Q: The target is a DUF86 domain-containing protein from unclassified Deltaproteobacteria, possibly a single domain of it: MNKQPEKYFEHMLLAIEEIESYVDGYSHQQFIRDSKTISAVIRQLEIVGEAAGRIPKNIVSDSPVPWEKIIGMRHKLIHDYFGVDVEVVWKTITEGLEPLKKYLRQKLS

The starting binder is a 72-residue minibinder: MLTREEKIKKAFEFNKLASHWIGYDPKSEDEEEYKSAYEQLAEILGISVEEAKEIFKEGRKMFKEYKKEKNQ

Computed backbone of the complex, before any changes:
Amino acid sequence: MNKQPEKYFEHMLLAIEEIESYVDGYSHQQFIRDSKTISAVIRQLEIVGEAAGRIPKNIVSDSPVPWEKIIGMRHKLIHDYFGVDVEVVWKTITEGLEPLKKYLRQKLS
Amino acid sequence: MLTREEKIKKAFEFNKLASHWIGYDPKSEDEEEYKSAYEQLAEILGISVEEAKEIFKEGRKMFKEYKKEKNQ
């Protein structure tokens, strides 16, 4: 059993950085038309949610980001993939990831 | 040191951040989901879970009004 949350924080941060690399310079229209990039982004978001679920809640209780939403995202992606709206994916990566990334960097410093 | 207004503003931001995530359901009545949110907010604000629940509700109301205005 792994009791070192730093590894999971690092996994989340790396996945976020991959997403940022994939969509660097993209407009909304370019993203929603690029099914290959959308799929790659969703895979990385699943990694973010999986790693978030591995961290004990007491370790992240000070997060400004609602942690249950990050975990719940993975559940939605795995169990209702075709119900996932690409517009919501775009909102998650353009608005949701930055506060999380800032928090992760704080925890690792 | 936070005023009640500052606490409510932080709860507003907490609700706004929740809305950015895939799977977010603004109509959810899932008490387990809200219990976790109250506990987390209580930790962020340094207050009891009971007070955090009240502050959260005020922040959520503010966020719903914000969303309504933005949709106009």
């Amino acid at each position: 059993m792994n009791k070192q949350p730093e590894k999971y924080f690092e996994h989340m941060l790396l996945a976020i950085e991959e997403i940022e690399s994939y969509v660097d310079g993209y407009s909304h229209q370019q993203f929603i038309r690029d099914s290959k990039t959308i799929s790659a982004v969703i895979r990385q978001l699943e990694i973010v949610g999986e790693a978030a679920g591995r961290i004990p809640k007491n370790i992240v209780s000070d997060s400004p980001v609602p942690w249950e939403k990050i975990i719940g995202m993975r559940h939605k992606l795995i169990h209702d993939y075709f119900g996932v709206d690409v517009e919501v994916v775009w909102k998650t990566i353009t608005e949701g990831l930055e506060p999380l990334k800032k928090y992760l960097r704080q925890k690792l410093s | 040191m936070l005023t009640r207004e500052e606490k409510i503003k932080k709860a507003f931001e907490f609700n706004k951040l929740a809305s950015h995530w895939i799977g977010y359901d603004p109509k959810s009545e899932d008490e387990e989901e809200y219990k976790s949110a109250y506990e987390q907010l209580a930790e962020i604000l340094g207050i009891s879970v009971e007070e955090a629940k009240e502050i959260f509700k005020e922040g959520r109301k503010m966020f719903k009004e914000y969303k309504k205005e933005k949709n106009q």

Where do they meet?

A: All structures and binding outcomes here are computed, not measured. On the binder's first helix, F14, L17 and A18 cover target P64, P66 and P99, while H20 hydrogen-bonds to target T92 and E95. In the following loop, W21 and I22 nestle among largely nonpolar target side chains. On the second helix, Q40 hydrogen-bonds to the target backbone at S63, V65 and W67.

Q: Does the first binder edit, L to Q at position 17, weaken the interaction?

A: No, the predicted interaction tightens, and Q17 is kept. Both side chains rest against target P99, so the contacts don't explain the gain.

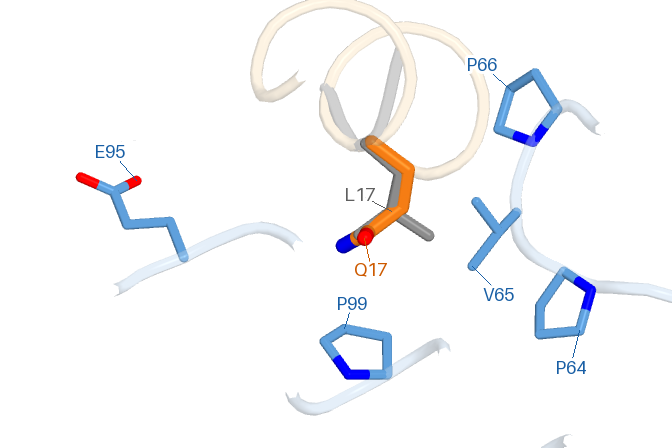
L to Q at position 17, old side chain gray and new orange, with target residues including P99 in blue. Each close-up shows one of several predicted models, with close polar atoms joined by dashes; the discussion ignores those that don't recur across predictions.

Q: Tighter or looser binding after F to R at position 14?

A: Looser, as modelled, so F14 stays. Arginine trades packing on target P64 and P66 for a hydrogen bond to the S63 backbone, which binder Q40 releases. Those prolines probably suit an aromatic ring better than a charged chain.

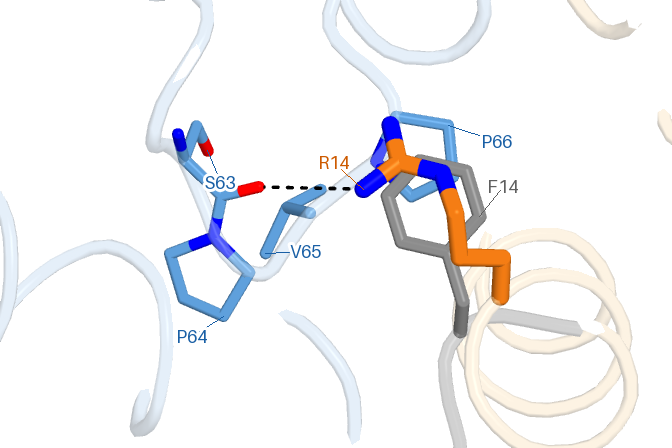
F to R at position 14, beside target S63, P64 and P66.

Q: Can you tell me whether Q to N at position 17 with Y to L at 24 damages the interface?

A: Yes, predicted binding suffers greatly, and both are dropped. Q17 lies on target P99 and loop residue Y24 grazes target K69, but the variant has no reliable placement, and neither edit can be blamed alone.

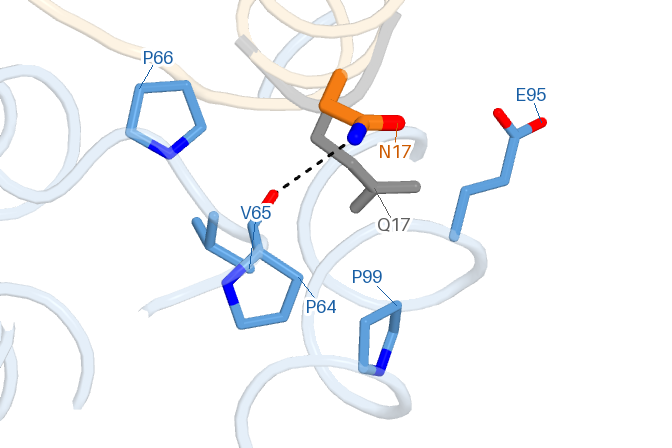
Q to N at position 17, near target P64 and P99.

Q: Assess whether W to Y at position 21 damages binding.

A: It does; computed binding falls sharply, with no dependable pose. Tryptophan fills a pocket lined by target V65, I70, M73, L97 and L100. The smaller, more polar tyrosine presumably fills it poorly.

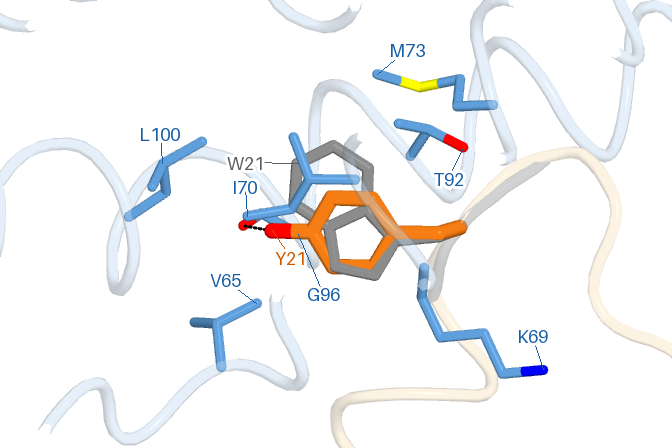
W to Y at position 21, among target V65, I70, M73 and L100.

Q: If S to N at position 19 were made, would binding suffer?

A: Yes, it is expected to suffer badly. This first-helix serine only brushes target K91, and the variant cannot be placed with confidence, so the contacts leave the loss unexplained.

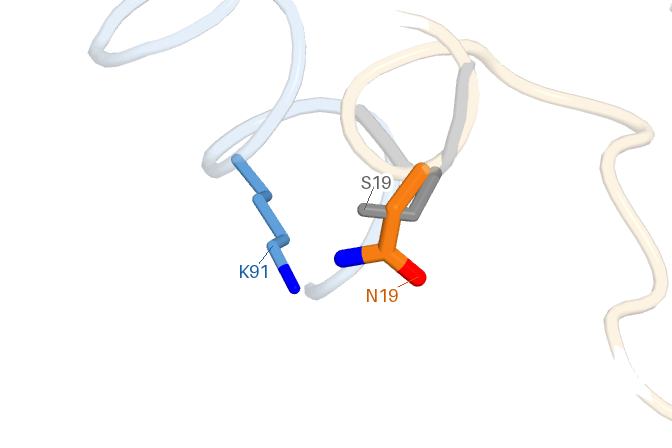
S to N at position 19, near target K91.

Q: Does combining Q to D at position 17, A to F at 18 and I to L at 22 weaken the interaction?

A: Yes, severely in the prediction, which finds no trustworthy arrangement. A18 sits against target P66 and K69, where phenylalanine might not fit. But the residues facing target P99 and M73 change too, so the cause is unresolved.

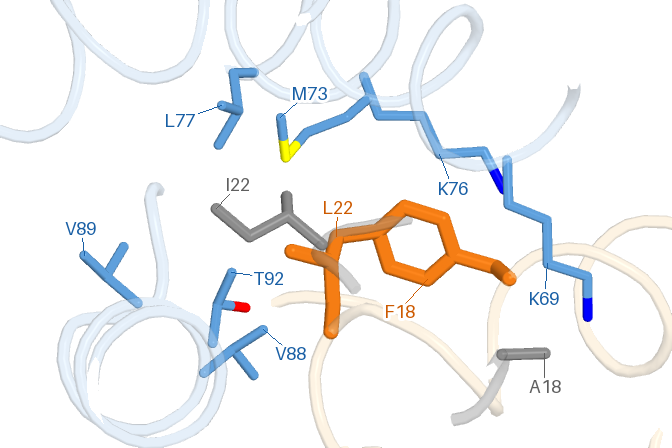
I to L at position 22 and A to F at 18, with target K69, M73 and T92.

Q: Tighter or looser after F to M at position 14, Q to R at 17 and I to L at 44?

A: Far looser, by prediction. The original residues touch the target's prolines and, from the second helix, target D62. Without a credible new pose, the loss cannot be traced to any one contact.

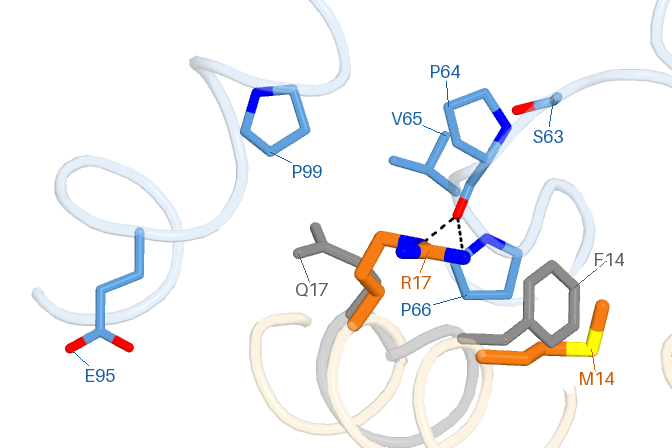
Q to R at position 17 and F to M at 14, by target P64, P66 and P99.

Q: Can you say whether A to V at position 18, Q to E at 40 and E to L at 43 damage the interface?

A: Yes, modelled binding suffers heavily, and the pose is uncertain. Glutamate cannot donate hydrogen bonds to the target backbone as Q40 can. That may matter, though the residues against target P66 and S61 also change.

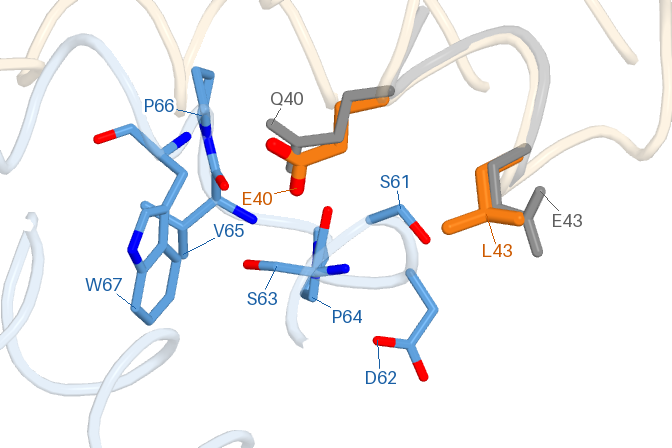
Q to E at position 40 and E to L at 43, overlaid on the earlier design's pose beside target S61 through W67.

Q: Assess whether A to E at position 37 damages binding.

A: It doesn't; predicted binding improves. Alanine on the second helix makes no lasting contact, whereas glutamate reaches target P66 and forms a salt bridge with K69, probably the source of the gain. Binder Y24 also settles against that lysine. The best design so far now carries Q17 and E37.

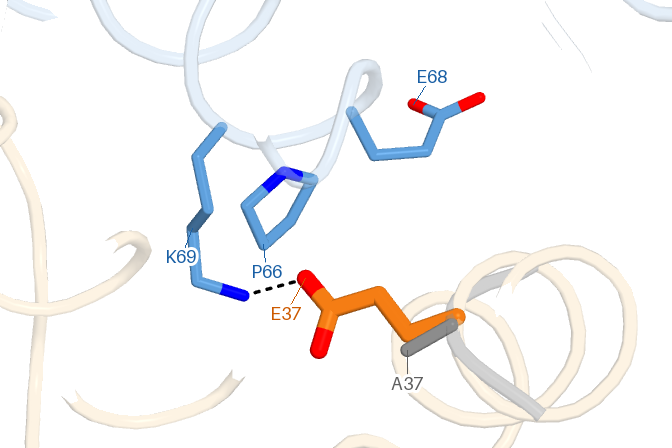
A to E at position 37, with target P66, E68 and K69.

Q: With G to D at position 23, would binding suffer?

A: Yes, the computed loss is large. This loop glycine skims target K76. Aspartate presses on target G72, while binder I22 and Y24 lose their packing on target T92 and K69. The loop may need glycine's smallness or flexibility.

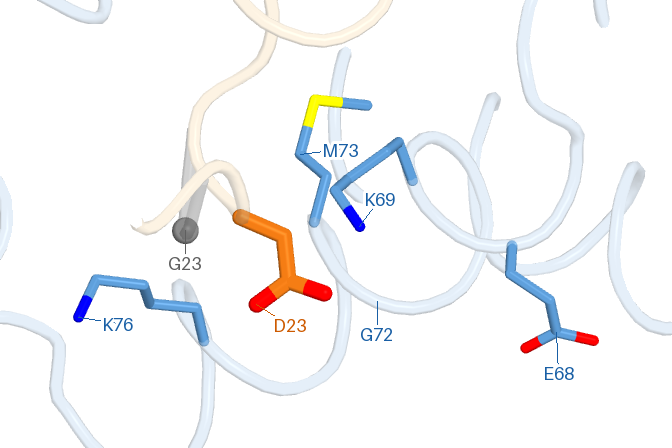
G to D at position 23, near target K69, G72 and K76.

Q: Does S to E at position 36 with Q to K at 40 weaken the interaction?

A: Yes, the modelled interaction is much weaker, with no settled pose. Glutamate might repel target E68, which S36 touches, and lysine removes the amide that bonds to the target backbone. This trial doesn't separate the two.

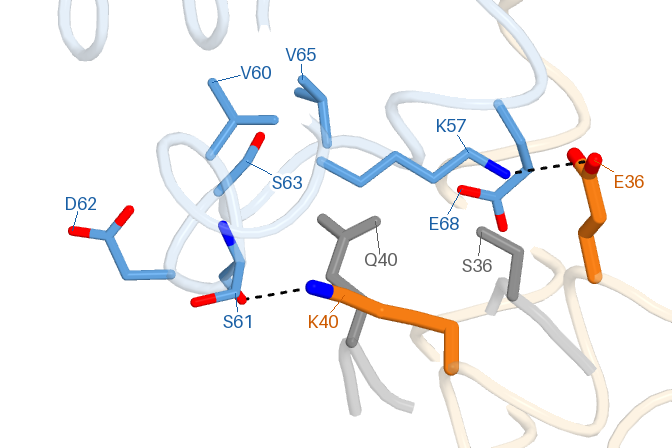
Q to K at position 40 and S to E at 36, with target S61, S63 and E68.

Q: Tighter or looser after Q to I at position 17?

A: Much looser, the prediction says. Isoleucine contacts target V65 instead of P99, and binder A18 and W21 lose target K69. Branching close to the backbone may fit this helix position poorly and shift its neighbours.

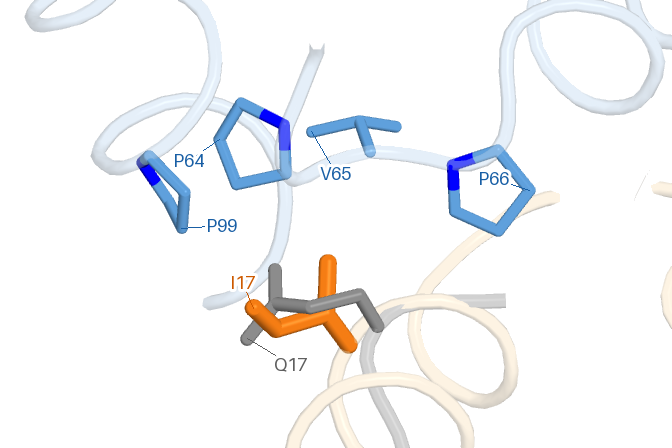
Q to I at position 17, near target V65 and P99.

Q: Can you tell me whether F to I at position 14 damages the interface?

A: Yes, expected binding drops steeply, and no convincing pose emerges. Isoleucine is also nonpolar, which suggests that target P64 and P66 favor the ring's flat shape.

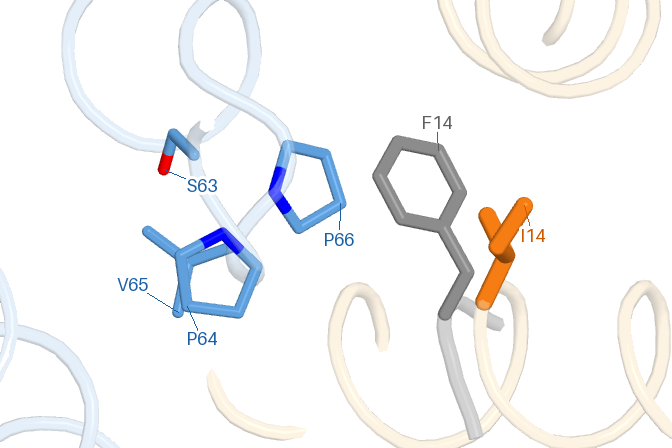
F to I at position 14, beside target P64 and P66.

Q: Assess whether K to Y at position 16, Q to M at 17 and A to G at 18 damage binding.

A: They don't; computed binding improves, and all three are kept. Y16 grazes target E95 where lysine has no steady contact, and flexible M17 stays on target P99. G18 eases away from target P66 and K69, and binder H20 loses its hydrogen bond to the target E95 side chain. These contacts don't clearly explain the gain, which belongs to the set.

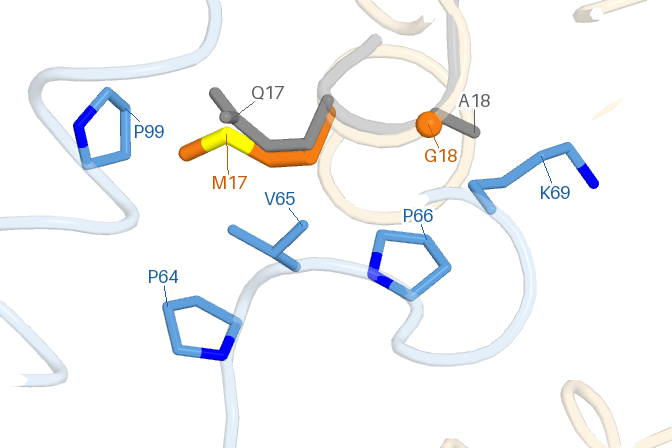
Q to M at position 17 and A to G at 18, with target P66, K69 and P99.

Q: If F to L at position 14 and E to Q at 43 were made, would binding suffer?

A: Yes, greatly, as predicted. L14 holds target P66 but loses P64, and binder W21 slips off target K69. New hydrogen bonds from binder Q43 and Q40 to target S61 apparently don't compensate.

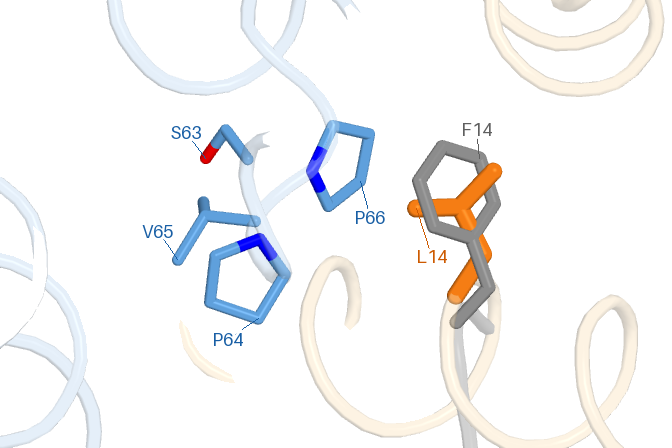
F to L at position 14, beside target P64 and P66.

Q: Does H to L at position 20 with I to Q at 44 weaken the interaction?

A: No, the modelled interaction tightens, and both join the best design so far. L20 gives up some of histidine's hydrogen bonding but lies against target K91, E95 and G96. Q44 hydrogen-bonds to the target backbone at S61 and S63, residues isoleucine hardly reaches. An amide plausibly suits that loop, though either edit could be responsible.

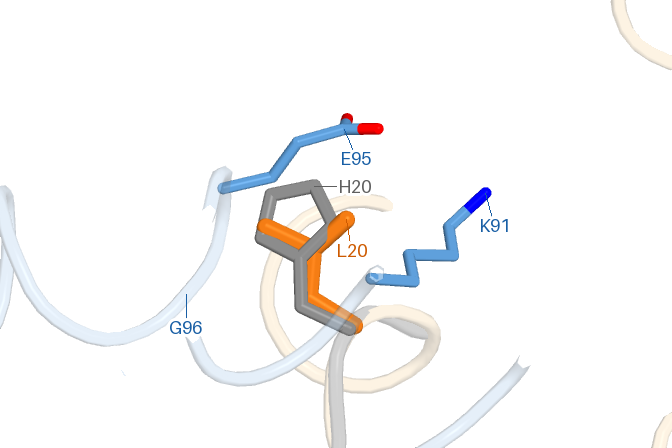
H to L at position 20, with target K91, E95 and G96.

Q: Tighter or looser after I to E at position 22?

A: Far looser, as computed. Isoleucine occupies the patch formed by target M73, L77, V88 and V89. Glutamate abandons it for a salt bridge with target K69, probably because burying a charge there is costly.

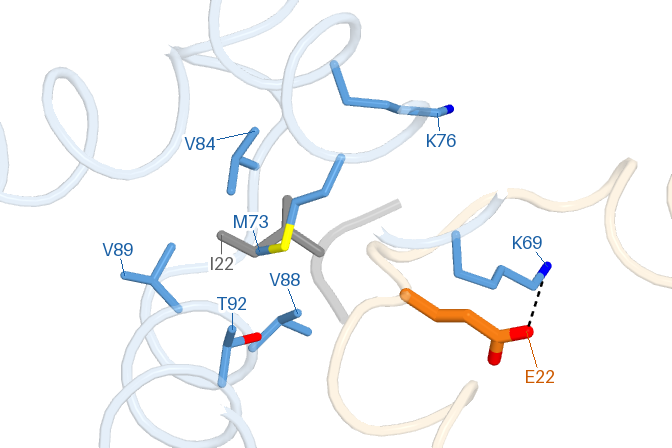
I to E at position 22, with target K69, M73, V88 and V89.

Q: Which design is best overall?

A: The one carrying Y16, M17, G18, L20, E37 and Q44, predicted to bind far better than the start: MLTREEKIKKAFEFNYMGSLWIGYDPKSEDEEEYKSEYEQLAEQLGISVEEAKEIFKEGRKMFKEYKKEKNQ

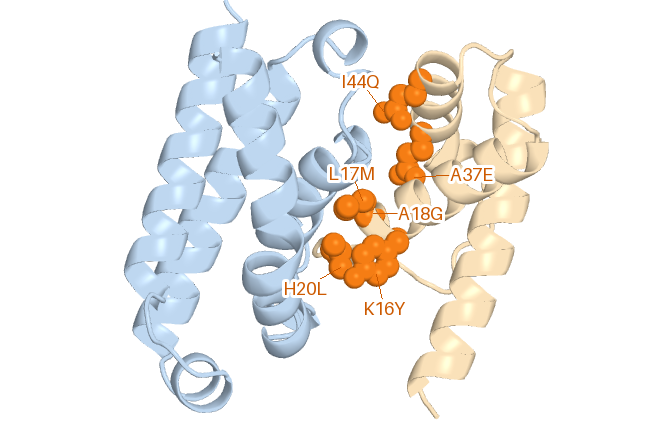
The final complex, target pale blue and binder pale orange, with side chains that differ from the start as orange spheres.

Q: What does this target want from a binder?

A: The predictions favor a nonpolar core, with binder W21 and I22 against the target's helices, an aromatic F14 on target P66, and glutamine or methionine at 17 on target P99. Around it they favor an acidic residue at 37 for target K69, and amides at 40 and 44 for the backbone around target S63. Y16, M17, G18, L20 and Q44 are supported only in combination.

They disfavor a smaller ring at 21, a charge at 22, isoleucine at 14 or 17, arginine at 14, asparagine at 19 and aspartate in place of G23.